# A nanobody on the helices of a HEAT repeat protein

The starting design was a 126-residue nanobody directed at a HEAT repeat domain-containing protein from Bacteroidales. The target sequence may represent a single domain of that protein.

Target: MDYSKKLSDLESIVRSCLMTDEDISFCNKLLLMLTMSSGNPEWVENLCIEIIKSQRNIELRGLAITCIGHLARIHGKINHKNVLTALTSVMDNAELSGRAEDAISDIEMFVKK

Starting nanobody: EVQLQASGGGLVQAGGSLRLSCAASGRTSSIFVVAWFRQAPGKEREFVTAITWSKGRTSYTDSVKGRFTISRDNAKNTVYLEMNSLKPEDTAVYYCATSDVLIPLNRPDPDDYDYWGQGTQVTVSS

Backbone model:
Amino acid sequence: MDYSKKLSDLESIVRSCLMTDEDISFCNKLLLMLTMSSGNPEWVENLCIEIIKSQRNIELRGLAITCIGHLARIHGKINHKNVLTALTSVMDNAELSGRAEDAISDIEMFVKK
Amino acid sequence: EVQLQASGGGLVQAGGSLRLSCAASGRTSSIFVVAWFRQAPGKEREFVTAITWSKGRTSYTDSVKGRFTISRDNAKNTVYLEMNSLKPEDTAVYYCATSDVLIPLNRPDPDDYDYWGQGTQVTVSS
Repeated sequence: MDYSKKLSDLESIVRSCLMTDEDISFCNKLLLMLTMSSGNPEWVENLCIEIIKSQRNIELRGLAITCIGHLARIHGKINHKNVLTALTSVMDNAELSGRAEDAISDIEMFVKK
Repeated sequence: EVQLQASGGGLVQAGGSLRLSCAASGRTSSIFVVAWFRQAPGKEREFVTAITWSKGRTSYTDSVKGRFTISRDNAKNTVYLEMNSLKPEDTAVYYCATSDVLIPLNRPDPDDYDYWGQGTQVTVSS
């Protein structure tokens, strides 16, 4: 049994759920649980970036921004270029820009270059 | 696309004060952070201070804390640097800089800033 392939298939299913499922309350809970407990924080970070850049529900996109801050707090590292580009992309959206500023503040506090 | 104009430099005696201005024009909707850097003769450009446009959060290099104050006036697209208790080691060309990508305030790397004003000379005599 190839656990690497099975894990990849599961991750694809989870990503598909977060990107398409209409149950936003479920998606919020799933994303938060992954953020707080996943052993693969780079994968969760990429998932958050995808959600931030998407046309998904504004509350889920806002949570993805907040989860970037949580990943910074928990792990002390992020992919700076990818994360900063994603956060910048929502600065013209009044519903999201405040959360992006909060995420930047978390990065400043918990992530060292 | 963003243009920055730094001004307000001059010659001042130690213990004196100066106020620098950095006026932004062009595509000012892309300004998220403005920083001041300085470069003394024979030295590399060094970070002095930065301010975020939206919330006005600030960061200062240790050697200027308590003496320098950065502020902004969003209506005028201008950032100010009030320099008090000036010392001869503050002598440098001062530059303001920004980027169209968010920059965390704890990253004092001039290579992260893509838009730079012309420098303004500050000379502090002993």

All structures and binding changes described here were computed, and none was measured. Residues are numbered sequentially along each chain, without an antibody numbering scheme.

The nanobody sat against the target's C-terminal helices. Its CDR1 and CDR3 covered a largely nonpolar patch formed by target L84, L87, T88, M91 and I104, while CDR3 also reached target H80, E108 and V111. From CDR2, K55 and R57 formed salt bridges with the target's acidic E101, D102 and E108. Each variant made substitutions in the working design, the best nanobody up to that point, and was compared with it.

## K55R/R107F

K55 in CDR2 lay against target E101 and paired with target D102, while R107 in CDR3 hydrogen-bonded to target H80. It seemed from the prediction that K55R/R107F left affinity higher, and the variant became the working design.

R55 kept the lysine's contacts and added a hydrogen bond to the backbone of target G98. F107 rested against target K113, and the binder's P104 gained target I107. Arginine offers more hydrogen-bond donors than lysine, which may have helped, although the two substitutions could not be credited separately.

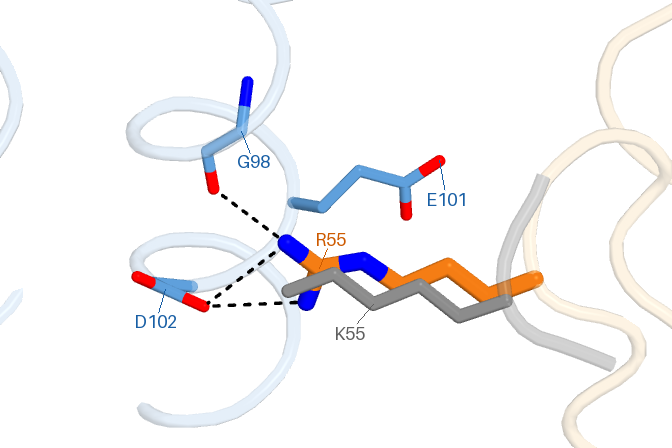
K55R with target G98, E101 and D102, showing the old side chain in gray, the new one in orange and target residues in blue. Each close-up shows one of several predicted models, with close polar atoms joined by dashes; the text counts only contacts that most of the models share.

## F32T/N106D

F32 in CDR1 covered target T88 and M91. N106 in CDR3 lay along target E108 and hydrogen-bonded to the backbone of that residue and of target V111. With F32T/N106D, modelled binding was severely compromised, and the variant was dropped.

No reliable pose emerged. Aspartate lacks asparagine's amide donor and would bring a negative charge beside target E108, while threonine offers much less nonpolar surface than phenylalanine.

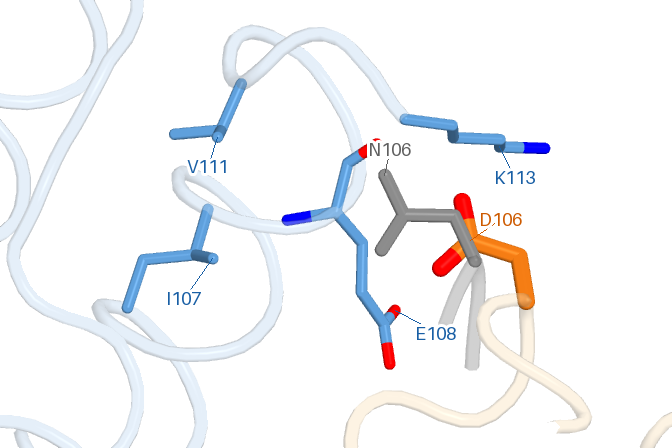
N106D with target I107, E108, V111 and K113.

## F32M/N106L

The same two positions, one over target T88 and M91 and the other bonded to the target backbone, next received aliphatic side chains. According to the model, F32M/N106L greatly diminished binding.

M32 retained the phenylalanine's partners, but L106 only leaned on target E108, without the backbone bonds. Neighboring contacts shifted, with some gained and others lost. Since leucine is uncharged, the result suggested that hydrogen bonding itself mattered at 106, though M32 may have contributed.

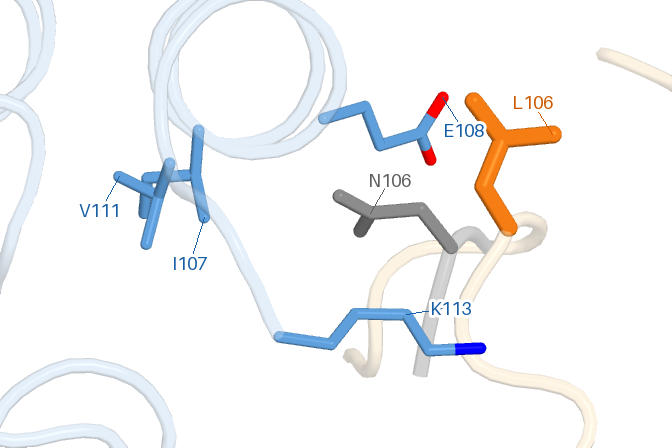
N106L with target I107, E108, V111 and K113.

## L105V/F107A

L105 in CDR3 touched target E108 and bonded to it through a backbone hydrogen bond, and F107 met target K113. Introduced into the working design, L105V/F107A produced essentially no net change in predicted binding and was not kept.

V105 preserved both interactions, whereas A107 only grazed target K113, and several nearby contacts lapsed. Neither large side chain appeared essential.

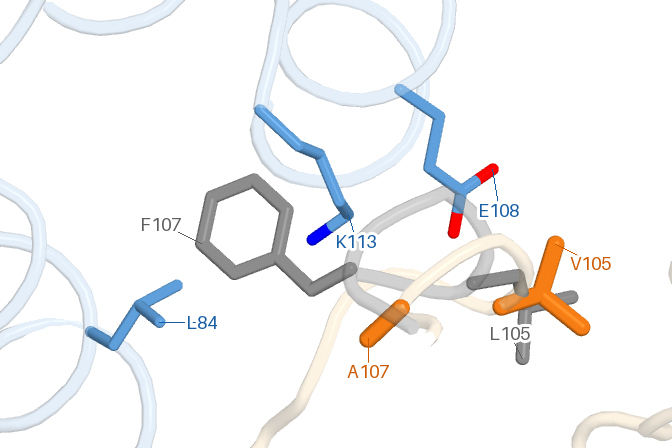
L105V and F107A with target L84, E108 and K113.

## S54R/V101I

S54 in CDR2 scarcely reached target E101, and V101 in CDR3 rested on target L84. S54R/V101I was a predicted improvement for binding and was carried forward.

R54 lay against target M91 and hydrogen-bonded to its backbone, while I101 stayed on target L84. The arginine's reach and the isoleucine's extra nonpolar bulk were both plausible sources of the gain.

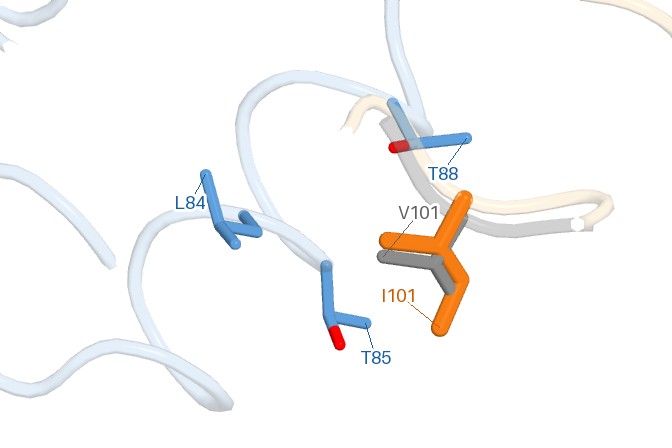
V101I with target L84, T85 and T88.

## D100E/P108A

In CDR3, D100 made only marginal contact with target T88, and P108 had no consistent partner. D100E/P108A appeared to leave computed affinity much lower, so the working design stood.

The complex could not be placed with confidence, and the original contacts did not explain why. Proline restricts the backbone, so its removal may have loosened the loop.

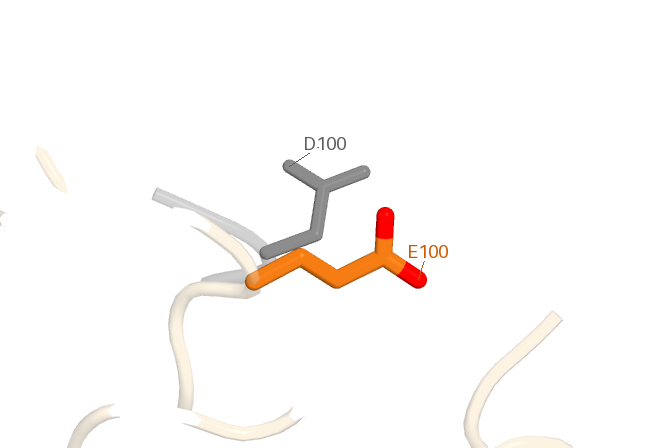
D100E, with the variant laid onto the earlier design's pose and no target residue near enough to draw.

## L102E/F107R

L102 in CDR3 nestled among target L87, T88, M91 and I104, with a backbone hydrogen bond to target T88. F107 now touched target H80, I107 and K113. If L102E/F107R were made, binding would be expected to suffer badly, and the pair was rejected.

The model found no dependable arrangement. Arginine at 107 had been compatible with the starting pose, so suspicion fell on the glutamate, whose charge would be costly to bury in a nonpolar patch.

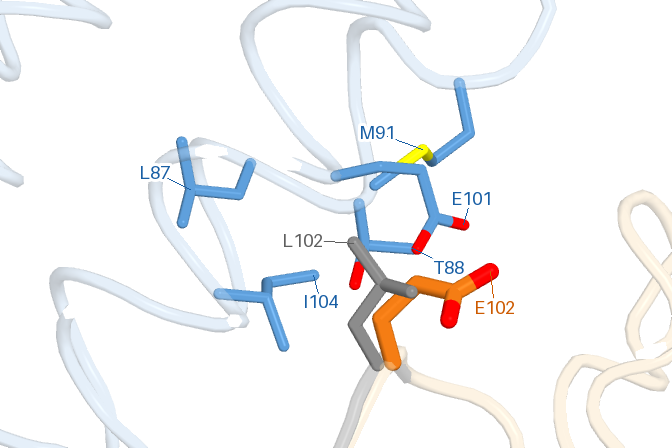
L102E with target L87, T88, M91, E101 and I104.

## L102I/D112G

L102 again occupied the nonpolar patch, while D112 in CDR3 formed a salt bridge with target K113. The model indicated that L102I/D112G likely weakened binding a great deal, and neither was retained.

I102 kept the backbone bond and target M91 and I104, but no longer fitted against target L87 and T88. G112 made no stable contact. Branching nearer the backbone, the lost ion pair and glycine's flexibility could each have been responsible.

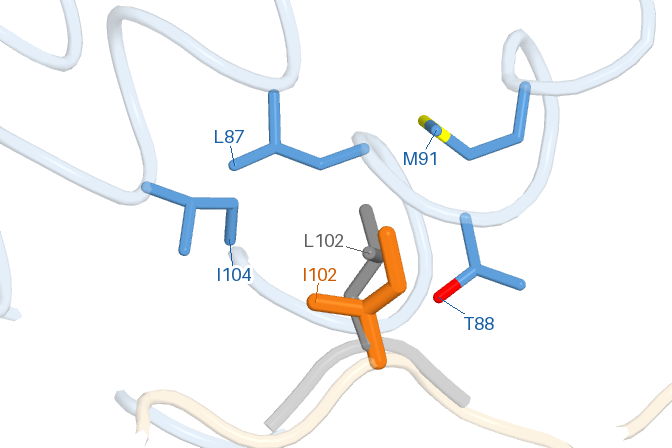
L102I with target L87, T88, M91 and I104.

## N106D/F107L

N106 held the target backbone at E108 and V111, beside F107 on target H80, I107 and K113. In the working design, N106D/F107L produced a large predicted loss in binding and was set aside.

As with the earlier aspartate at 106, no trustworthy pose was obtained. Since even alanine had been tolerated at 107, the acid beside target E108 was the likelier cause.

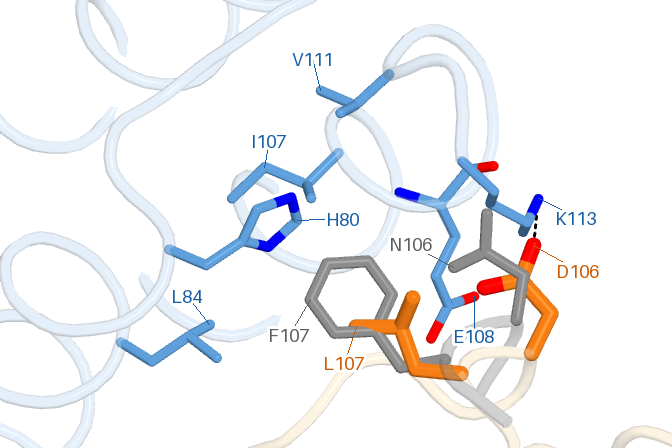
N106D and F107L with target H80, L84, I107, E108, V111 and K113.

## D100K/L102Y

D100 brushed target T88, and L102 lay among target L87, T88, M91 and I104. D100K/L102Y was a computed improvement for binding, and both joined the working design.

K100 remained peripheral. Y102 kept the backbone bond to target T88, spread across target M91, E101 and I104, and hydrogen-bonded to target E101. The binder's R57 renewed its pairing with that glutamate, and N106 gained a bond to the backbone of target I107. Tyrosine plausibly suited a site where nonpolar surface borders an acid, while lysine may have complemented the target's negative charge.

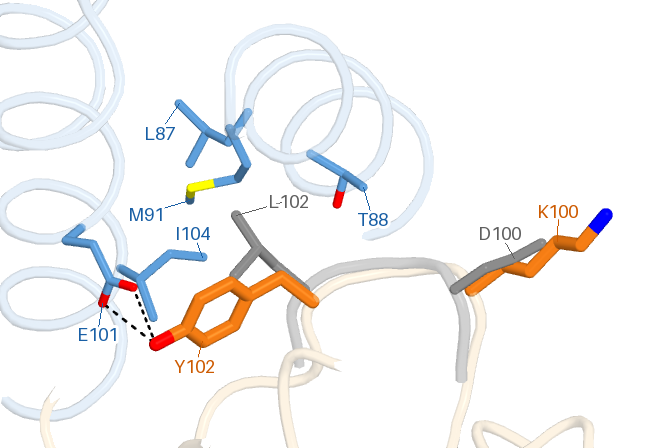
D100K and L102Y with target L87, T88, M91, E101 and I104.

## R57K/Y102E

R57 in CDR2 bridged target E101 and E108, and Y102 linked target E101 to the nonpolar patch. R57K/Y102E seemed to leave predicted affinity far lower and was discarded.

Glutamate at 102 again coincided with an unresolved pose, probably because it faced both nonpolar surface and a like charge. Lysine may also have spanned the target's glutamates less well than arginine.

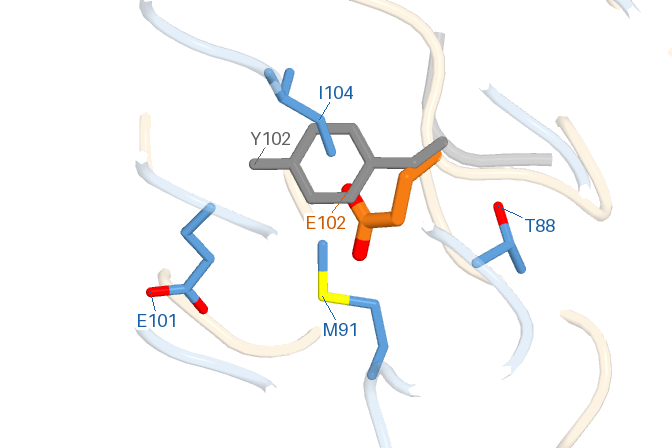
Y102E with target T88, M91, E101 and I104.

## R55G/K100Q

R55 engaged target G98, E101 and D102, whereas K100 just skimmed target T88. With R55G/K100Q, the model expected binding to be compromised, and the working design was unchanged.

G55 had no lasting contact, and Q100 was as peripheral as the lysine. The missing arginine interactions offered the simplest explanation, although both substitutions removed positive charge.

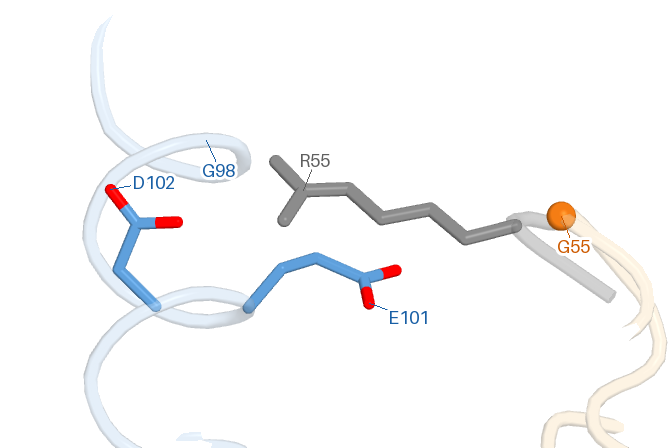
R55G with target G98, E101 and D102.

## R54K/R57Y

R54 held target M91 and by now also paired with target D92, while R57 paired with target E101 and E108. From the model, R54K/R57Y likely diminished binding sharply, and it went no further.

Neither new residue found a steady partner, and the binder's R55 traded its bonds to target G98 and D102 for a salt bridge with target E101. The CDR2 arginines appeared to work as a network that even a charge-preserving lysine did not sustain in this pairing.

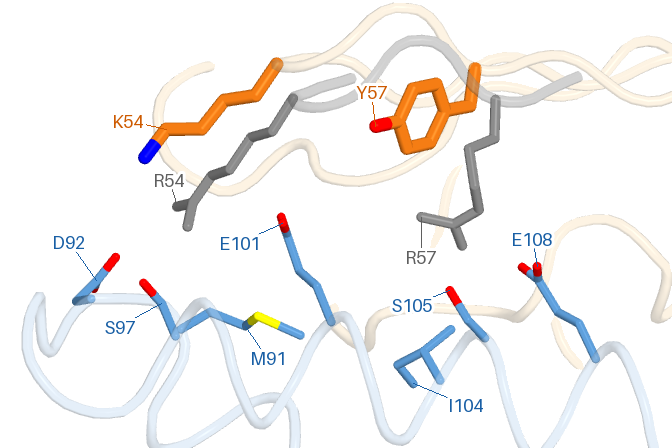
R54K and R57Y with target M91, D92, S97, E101, I104, S105 and E108.

## L105I/F107L

L105 adjoined target E108, and F107 touched target H80, L84, I107 and K113. Introduced together, L105I/F107L produced little net change in computed binding, so the existing residues stayed.

I105 preserved the leucine's interactions, while L107 kept only target K113. This tolerance suggested that the ring's additional contacts counted for little, and it further implicated the aspartate in N106D/F107L.

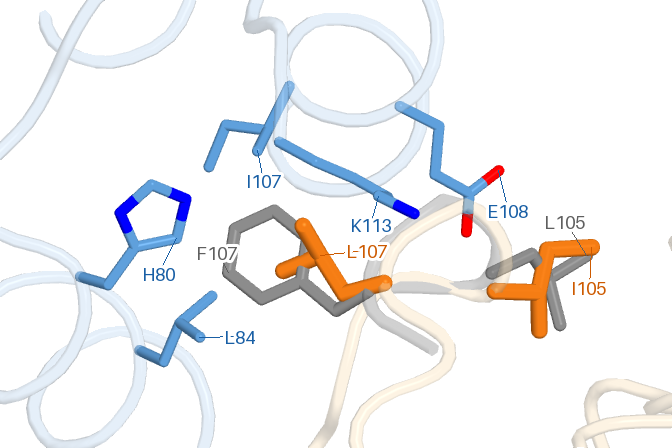
L105I and F107L with target H80, L84, I107, E108 and K113.

## R57N/N106Y

R57 paired with target E101 and E108, and N106 bonded to the target backbone at I107, E108 and V111. R57N/N106Y was a major predicted setback for binding and was not adopted.

N57 lost touch with the target. Y106 lay against target E108 and K113 without the backbone bonds. Added bulk apparently could not replace the polar anchors lost at both positions.

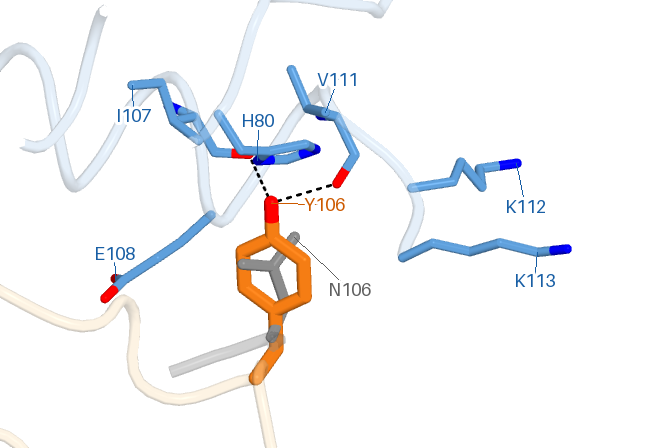
N106Y with target H80, I107, E108, V111, K112 and K113.

## F32Y/L105Q

F32 covered target T88 and M91, and L105 met target E108 through both packing and a backbone bond. It appeared that F32Y/L105Q left modelled affinity much lower, and the variant was abandoned.

Y32 kept the same partners, and Q105 still touched target E108 but lost the hydrogen bond. The binder's R55 also released target G98. Both substitutions added polarity, perhaps at a cost in desolvation, but the contacts only partly explained so large a drop.

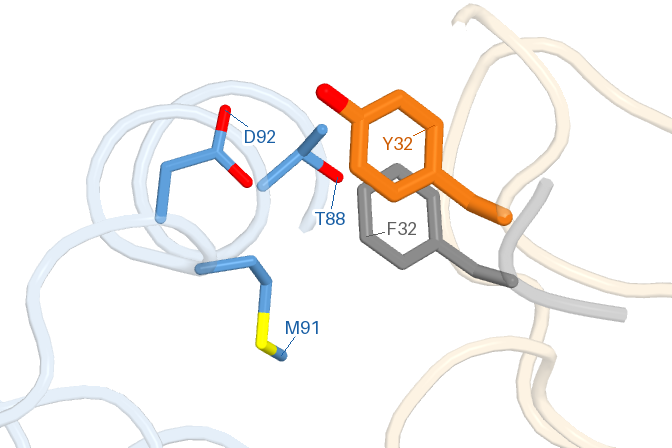
F32Y with target T88, M91 and D92.

## Y102N/L105I

Y102 spanned target M91, E101 and I104, and L105 lay beside target E108. Were Y102N/L105I made, binding would be predicted to fall steeply, and the working design was kept.

N102 retained the hydrogen bonds to target T88 and E101 but lost its packing against target M91 and E101. I105 kept only its backbone bond, and R57 let go of target E101. Because I105 had been tolerated earlier, the result suggested that position 102 needed nonpolar bulk as well as hydrogen bonds.

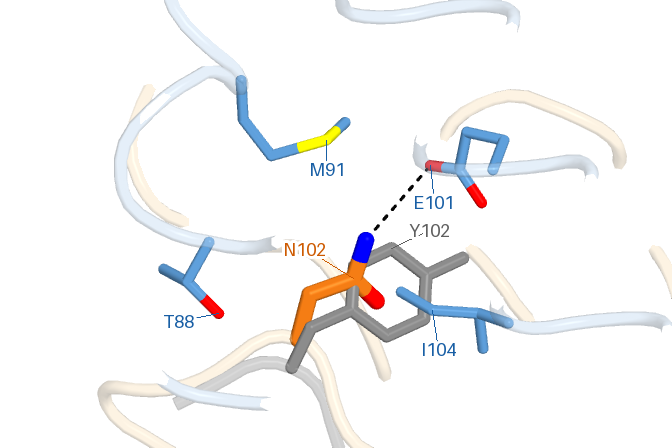
Y102N with target T88, M91, E101 and I104.

## The final design

The best design carried S54R/K55R/D100K/V101I/L102Y/R107F. It had a confidently modelled interface and was predicted to bind far better than the starting nanobody.

Final nanobody: EVQLQASGGGLVQAGGSLRLSCAASGRTSSIFVVAWFRQAPGKEREFVTAITWRRGRTSYTDSVKGRFTISRDNAKNTVYLEMNSLKPEDTAVYYCATSKIYIPLNFPDPDDYDYWGQGTQVTVSS

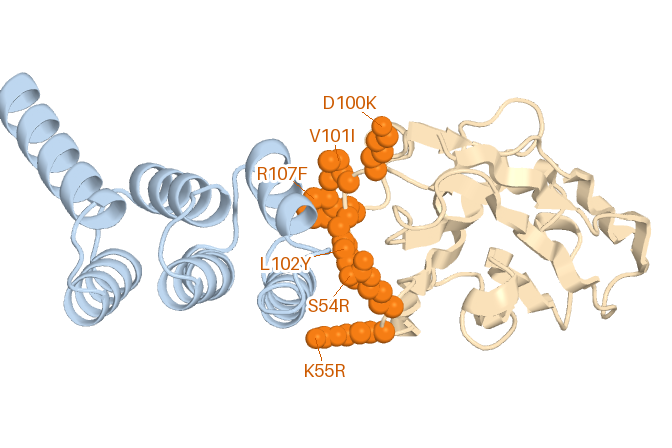
The whole final complex, with the target in pale blue, the binder in pale orange and side chains that differ from the start as orange spheres.

## What this target wants from a binder

Because substitutions came in pairs, the preferences at individual positions remained inferences. The predictions favored arginines at binder positions 54, 55 and 57, facing the target's acidic D92, E101, D102 and E108. Over the nonpolar patch they favored F32, I101 and P104, together with Y102, whose ring covered target M91 and I104 while it hydrogen-bonded to target E101. N106 was the preferred partner for the target backbone around E108, and was never replaced without a large predicted loss.

Position 105 accepted leucine, isoleucine or valine, and position 107 tolerated smaller nonpolar residues. Lysine at 100 accompanied a predicted gain despite its slight contact. The predictions argued against acids at 102 or 106, a small polar residue at 102 and the removal of CDR2 arginines. With less certainty, they also favored leaving the binder's F32, P108 and D112 in place.